Shaping a minibinder against a DUF3261 protein

Our target is a DUF3261 domain-containing protein from Oceanispirochaeta sp. M1: MFSCTSVKKTDDEIKPVVYITDDIQLELPDLELLDENLEMQQIIDGRYKDKTYTMPAYLLLNRQEISIVVFTALGNTVYELYYSGGEVKSSGLSSVVISNPLYMIADLQFCYYPEDSLKEIMDDAGIRMEVQTLEGGWTRQFFADDDLIIEIKRVNNILEYTNYLRDYSYRIEEYPV

Our starting binder has 63 residues: MDEMERKAEEFKKEAEKNGDTVTVSVHKRPNRITILLQSSSGSILLLTKKGKKTYELLVPKKQ

The two are predicted to dock like this:
């Protein structure tokens, strides 16, 4: 009995993708592009349209995996999201505040991946990435043609992520482990 | 009592002194335990034990 129905994919041929715009498909960046190990507690204040929420979280991000555990206020649920070996996995009850796991992984990658690696990936996809150095931080702006679709600003231990195209944002307080 | 248990008990006792209840959510990995304690008044304590170290994040109730 070694014939498994792998109706989904083979490991070598299918990569997770997101639509960074309605028309532009982006493969999730490889974990091997990460150049540091990050492990932190976070307070995530999110907004989707007119709804806001707060989610304590624990993030692990390195060349082997991206893992985030989120604690939602709705029913004391624990939600874990995991990306390794080209696969995104999730467990636990997802609330309305965690919509699509692939997009959350992508958002984390846009925040935490090295600038040069992201620039190359975005250029290949036809997305213009502009970076500005700030006192104690930086900004990353992503443009489809002349439209600003995503903006990320980090100053000290506060990271603010805004997706203008899909009308959501996160404010993340970072507490390294 | 280990440090994580001590900090959790301190949070519970303070919440009980103020008339609050506390809920606990737990996530376990082989090398890490993360616990969220949340009081009925909205205070949050996130505790992470990794190896022998405990990391604490306390978020008081906001107005």
């Amino acid at each position: 009995m070694f014939s498994c129905t792998s109706v989904k994919k083979t490991d070598d041929e299918i990569k997770p993708v997101v639509y960074i715009t309605d028309d532009i498909q982006l493969e999730l960046p490889d974990l091997e592009l990460l150049d540091e190990n990050l492990e932190m507690q976070q307070i995530i204040d999110g907004r989707y349209k007119d709804k806001t929420y707060t989610m304590p979280a624990y993030l692990l991000l390195n060349r082997q995996e991206i893992s985030i555990v989120v604690f939602t206020a709705l029913g004391n649920t624990v939600y874990e999201l995991y990306y390794s070996g080209g696969e995104v996995k999730s467990s636990g009850l997802s609330s309305v505040v965690i919509s699509n796991p692939l997009y959350m992984i992508a958002d984390l990658q846009f925040c935490y991946y090295p600038e040069d690696s992201l620039k190359e990936i975005m250029d290949d996809a036809g997305i213009r990435m502009e970076v500005q150095t700030l006192e104690g931080g930086w900004t990353r702006q992503f443009f489809a043609d002349d439209d600003l679709i995503i903006e990320i600003k980090r100053v000290n231990n506060i990271l603010e992520y805004t997706n203008y195209l899909r009308d959501y944002s996160y404010r993340i307080e970072e507490y390294p482990v | 009592m280990d440090e994580m248990e001590r900090k959790a008990e301190e949070f519970k006792k303070e919440a009980e002194k103020n008339g609050d209840t506390v809920t606990v959510s737990v996530h376990k990995r082989p090398n890490r335990i993360t616990i969220l304690l949340q009081s009925s008044s909205g205070s949050i304590l996130l505790l992470t034990k990794k190896g022998k170290k405990t990391y604490e994040l306390l978020v008081p109730k906001k107005q």

The site is mostly a face of target strands. F71, Y58, P56 and V69 offer nonpolar surface, alongside polar Q41 and acidic E39, E65 and E80. Four binder strands lie against it. All structures and binding effects here are model predictions, not experimental findings. Each variant edits the current lead, which at first is the starting binder.

Once S25→Q is made in strand 1, the binder is predicted to grip about as tightly as before. Serine touches the target's F71 and hydrogen-bonds to its N76 backbone. Glutamine gives up that bond but rests against both residues, apparently an even trade. The lead stays.

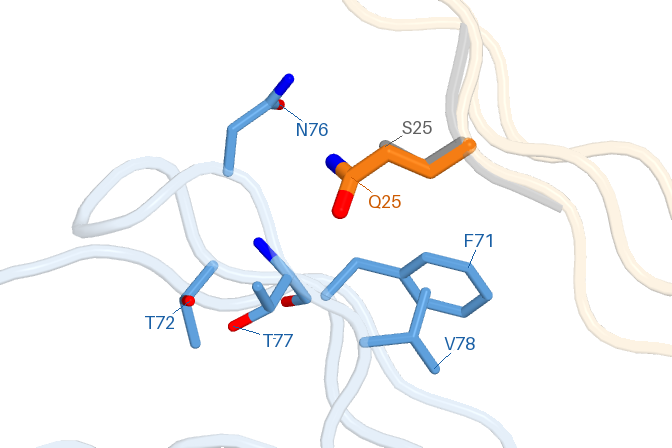
S25→Q near target F71 and N76, with the old side chain gray, the new one orange and target residues blue. These views use one predicted model apiece and draw its polar contacts as dashes; the text goes by what most predictions agree on, which may be fewer bonds.

For L46→Y/K50→E in strand 3 versus the current lead, the predicted advantage goes heavily to the lead. The variant has no reliable docked structure. Leucine had nestled against the target's Q41, P56 and F71, and lysine had paired with its E39. Crowding by tyrosine and repulsion between glutamates are both plausible, but we can't separate them.

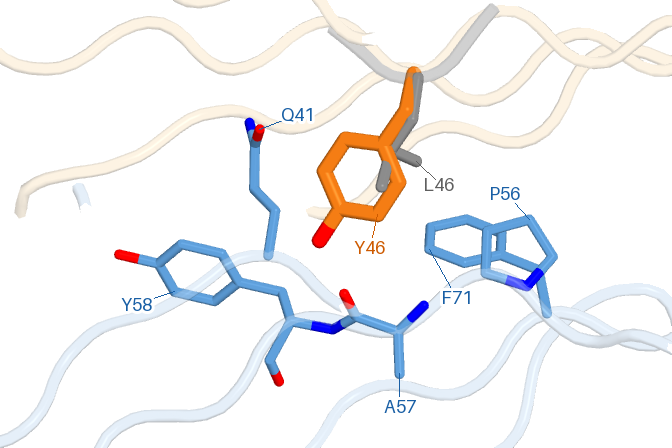
L46→Y with target Q41, P56 and F71.

Incorporating I44→W in strand 3 is expected to boost affinity. Isoleucine reaches only the target's P56, whereas tryptophan spreads over T54, M55, P56 and A73. The broad ring seems to bury enough surface to outweigh three hydrogen bonds lost elsewhere. This becomes the current lead.

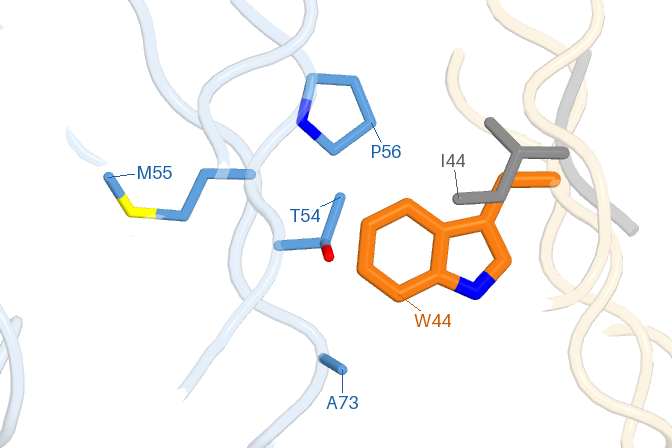
I44→W with target T54, M55, P56 and A73.

With R32→F in strand 2, the modelled grip is far looser. Phenylalanine keeps contact with the target's Y58 and adds V69, but cannot replace the salt bridge to E39. This spot probably prefers a charged partner to extra nonpolar surface.

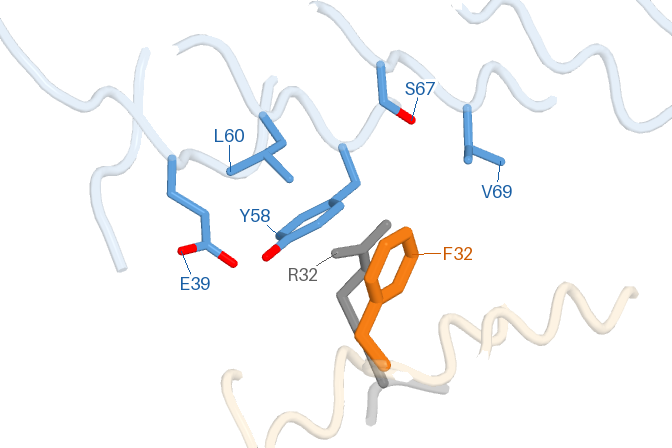
R32→F with target E39, Y58 and V69.

Set P30→R/L36→F/T48→V against the current lead, and the lead wins the prediction by a wide margin. Loop position 30 has no stable contact either way, and 36 keeps the target's P56 and F71. Valine lacks the hydroxyl that bonded T48 to the target's Q41, and the binder's R32 loses its salt bridge. Either loss could matter, but no single edit can be blamed.

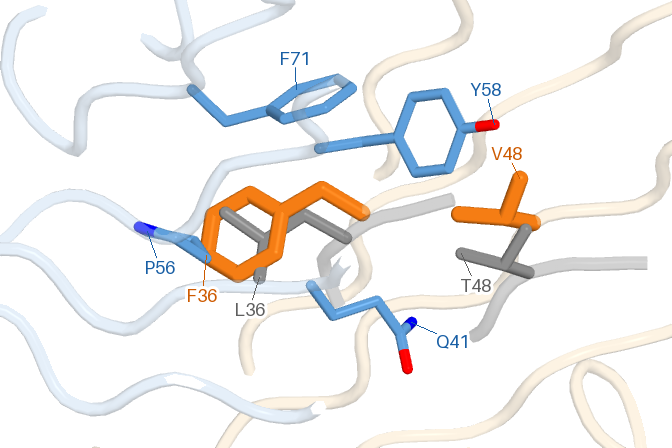
L36→F/T48→V with target Q41, P56, Y58 and F71.

Introducing H27→L in strand 1 sharply reduces predicted affinity. Histidine lies against the target's V69, F71, V78 and E80, and hydrogen-bonds to E80. Leucine keeps only V69, and the binder's R32 bridge goes too. A flat ring with polar nitrogens seems suited to this border between greasy and acidic surface.

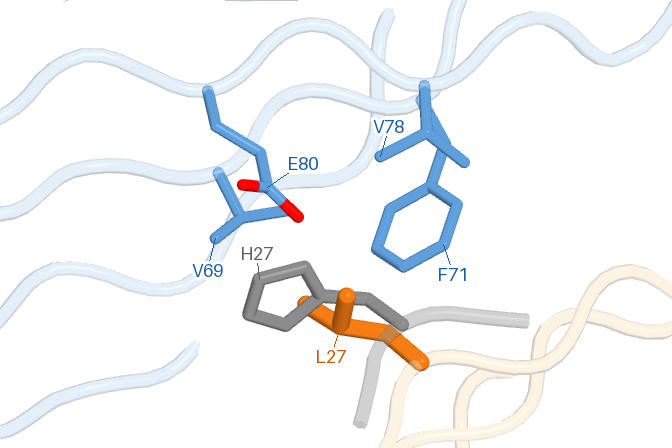
H27→L with target V69, F71, V78 and E80.

After R29→H/L36→F, the binder is expected to hold more loosely. In strand 1, arginine's salt bridge to the target's E80 gives way to a glancing contact, as might happen with a shorter, mostly neutral histidine. Position 36 keeps its partners, while the binder's R32 again loses its bridge. The lead stands.

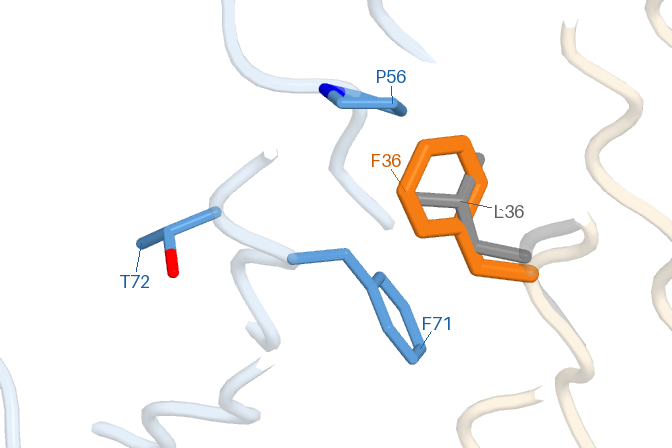
L36→F with target P56 and F71.

Between S25→I/T34→I and the current lead, predicted binding favors the variant. Position 25 extends from the target's F71 to N76 and V78, while 34, in strand 2, adds Y58 to F71. The binder's R29 also regains links to the target's E65 and S67. Replacing two hydroxyl side chains with hydrocarbon plausibly suits this aromatic patch, and we carry both forward.

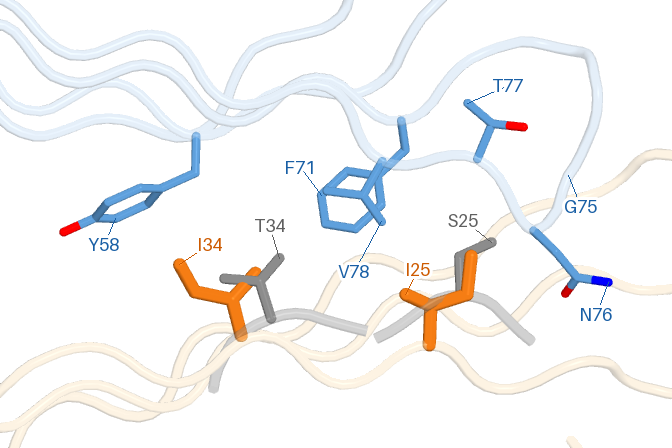
S25→I/T34→I with target Y58, F71, N76 and V78.

Adding L46→N/L47→V should, by the model, greatly reduce affinity. Asparagine gains a hydrogen bond to the target's Q41 but loses F71, while position 47 only brushes Q41 either way. The likely lesson is that a new polar bond doesn't repay lost nonpolar packing, although the edits come together.

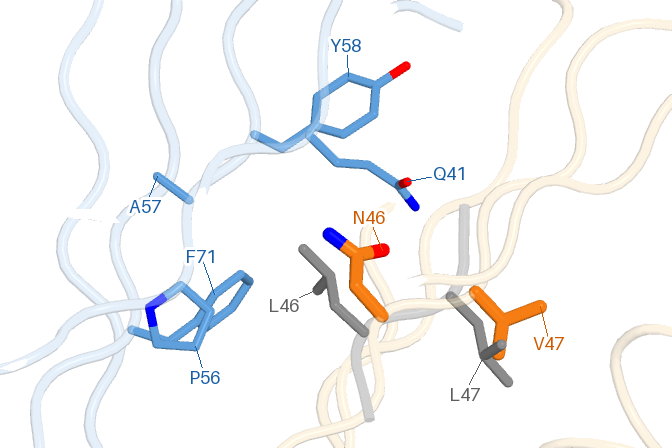
L46→N/L47→V with target Q41 and F71.

Once I34→V/L46→M/L57→Q is in place, the predicted hold is much weaker. Valine keeps the target's Y58 and F71. Methionine shifts toward its P56 and A57, giving up F71 and the backbone bond to Q41. In strand 4, glutamine loses the target's I43. Both leucines may fit better than their replacements, though neither is tested alone.

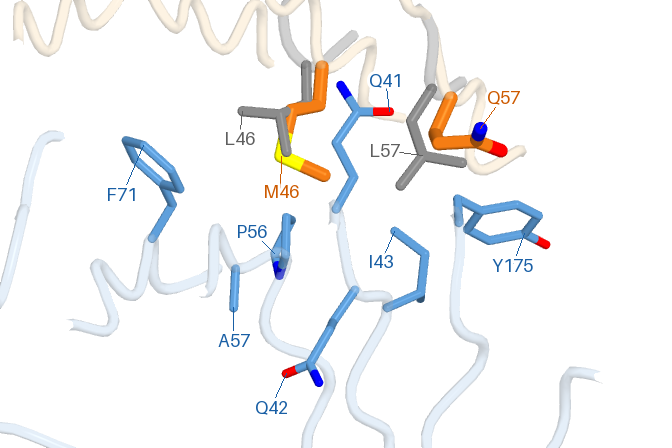
L46→M/L57→Q with target Q41, I43, P56 and F71.

P30→R alone versus the current lead is a computed tie. Where proline had no lasting contact, arginine forms a salt bridge with the target's E65. An exposed loop pairing may be worth little, and two packing contacts disappear elsewhere. We keep proline.

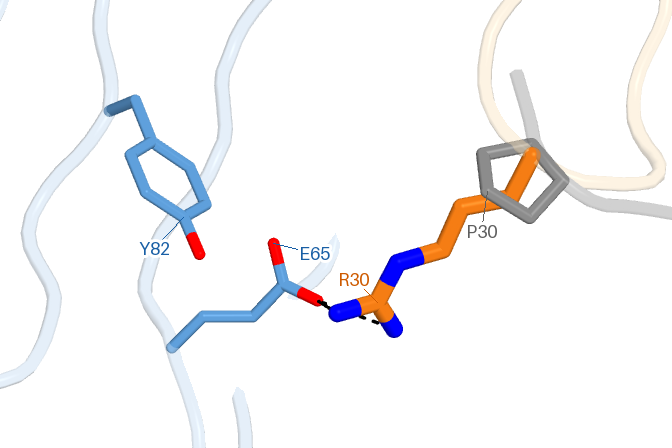
P30→R with target E65 and Y82.

Incorporating R32→Q/I34→A/K62→I lowers expected affinity. Glutamine trades the bridge to the target's E39 for hydrogen bonds to Y58 and S67, and alanine no longer reaches Y58. In a loop, isoleucine loses lysine's bridge to the target's D45 and its contact with T54. The new bonds apparently fail to cover these combined losses.

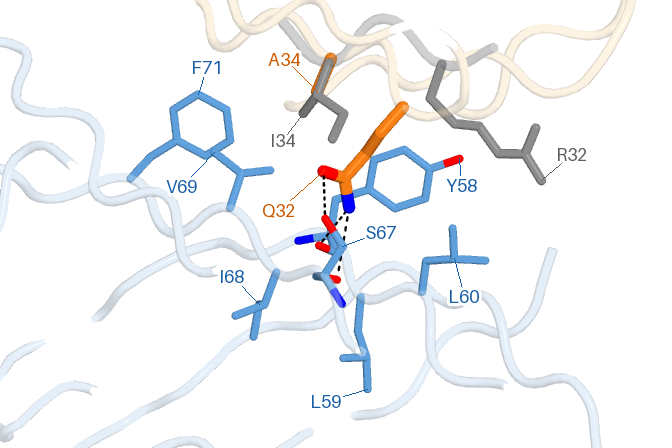
R32→Q/I34→A with target Y58, S67 and F71, the old binder laid onto the new pose.

With Y55→M/K62→I, the binder is predicted to grip far more loosely. Methionine in strand 4 still touches the target's V177, but the backbone bond to Q41 disappears, suggesting that tyrosine helps seat the strand. Position 62 again loses the target's D45, and the binder's R29 lets go of Y58, E65 and S67. The damage is too widespread to assign to one edit.

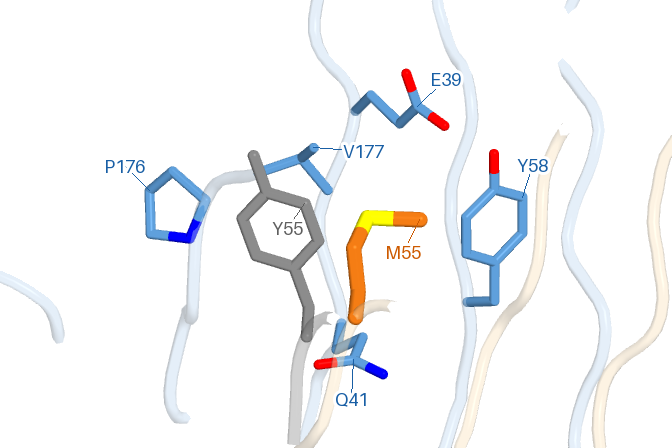
Y55→M with target Q41 and V177.

Comparing I34→F with the current lead, the predicted advantage is the lead's. Phenylalanine adds the target's V69 to Y58 and F71, yet the binder's I25 loses F71 and V78, and H27 loses V69. The ring seems to gain surface by displacing its neighbors.

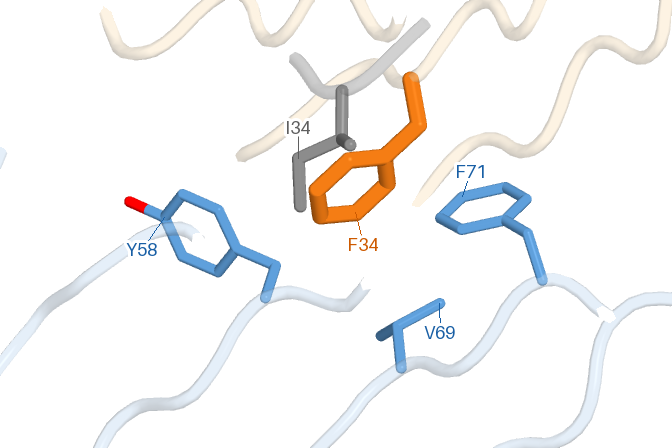
I34→F with target Y58, V69 and F71.

Bringing in I34→L/L36→F/E56→A raises modelled affinity. Leucine also reaches the target's V69, but I25 and H27 of the binder keep F71 and V69 respectively. F36 covers the target's P56 and F71, and binder position 56 only grazes Q41 before and after. A snugger nonpolar cluster is a reasonable explanation, though the credit is shared. All three edits enter the lead.

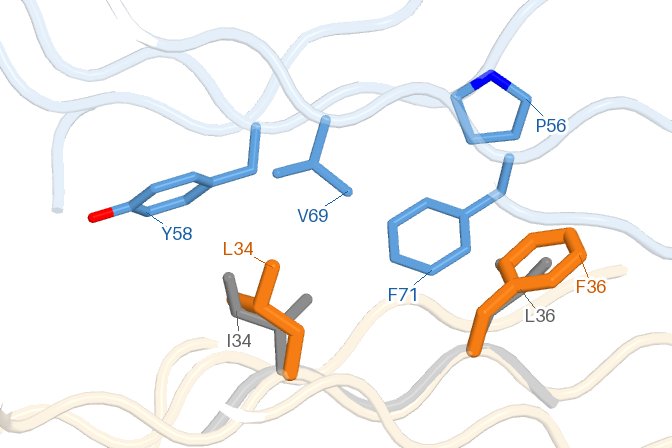
I34→L/L36→F with target P56, Y58, V69 and F71.

Once I25→A/F36→L is made, the expected grip loosens. Alanine loses the target's T77, and although leucine keeps P56 and F71, the binder's L34 slips off F71. Shrinking both side chains probably leaves this patch underfilled.

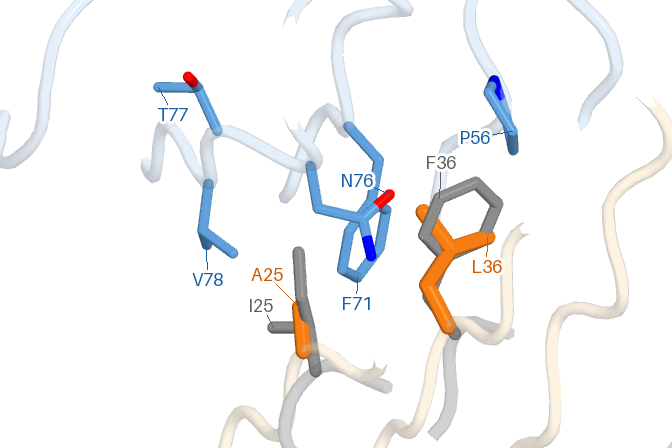
I25→A/F36→L with target P56, F71 and T77.

K50→A against the current lead comes out even in predicted binding. Lysine bridges to the target's E39 and both touches and hydrogen-bonds to V177, while alanine scarcely meets V177. The binder's T48 picks up that residue and R32 still pairs with E39, which may explain the tolerance. The lead keeps lysine.

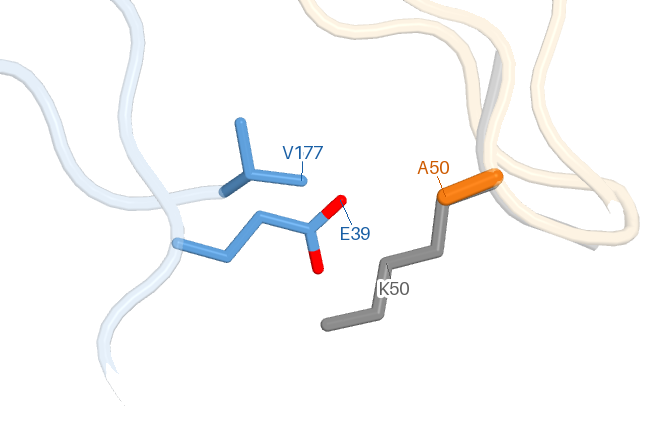
K50→A with target E39 and V177.

Incorporating L34→F is computed to reduce affinity. Both side chains touch the target's Y58, V69 and F71, but with the ring present the binder's I25 loses F71, H27 loses V69 and R29 loses Y58. Again, phenylalanine looks too bulky here.

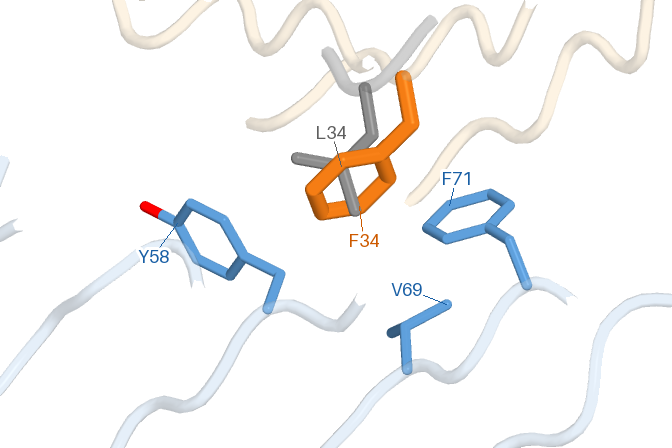
L34→F with target Y58, V69 and F71.

The best design therefore carries S25→I/T34→L/L36→F/I44→W/E56→A, and its predicted binding is far better than the start's, with a confidently modelled interface.

Here is its sequence: MDEMERKAEEFKKEAEKNGDTVTVIVHKRPNRILIFLQSSSGSWLLLTKKGKKTYALLVPKKQ

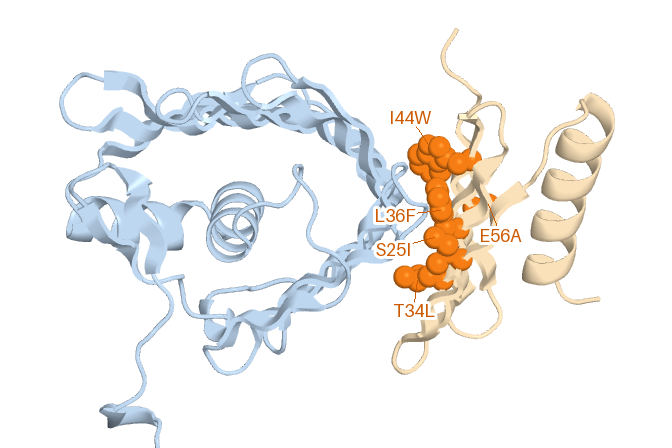
The final complex, with the target pale blue, the binder pale orange and side chains that differ from the start as orange spheres.

So what does this target want? The predictions favor a fitted nonpolar center, with binder I25, L34, F36 and L46 around the target's F71, and a broad W44 over its P56. Position 34 does best in designs with a medium aliphatic side chain. The evidence for 25, 36 and 46 comes largely from combined edits.

Around that center, they favor the binder's polar H27 ring beside the target's E80, and R32 paired with its E39. Combined edits also support keeping binder R29 by the target's E65 and E80, K62 by D45, T48 and Y55 by Q41, and L57 against I43. Binder positions 30 and 50 tolerate the single edits tried. The predictions argue against phenylalanine at 34, shrinking the nonpolar cluster, and trading H27 or R32 for hydrocarbon.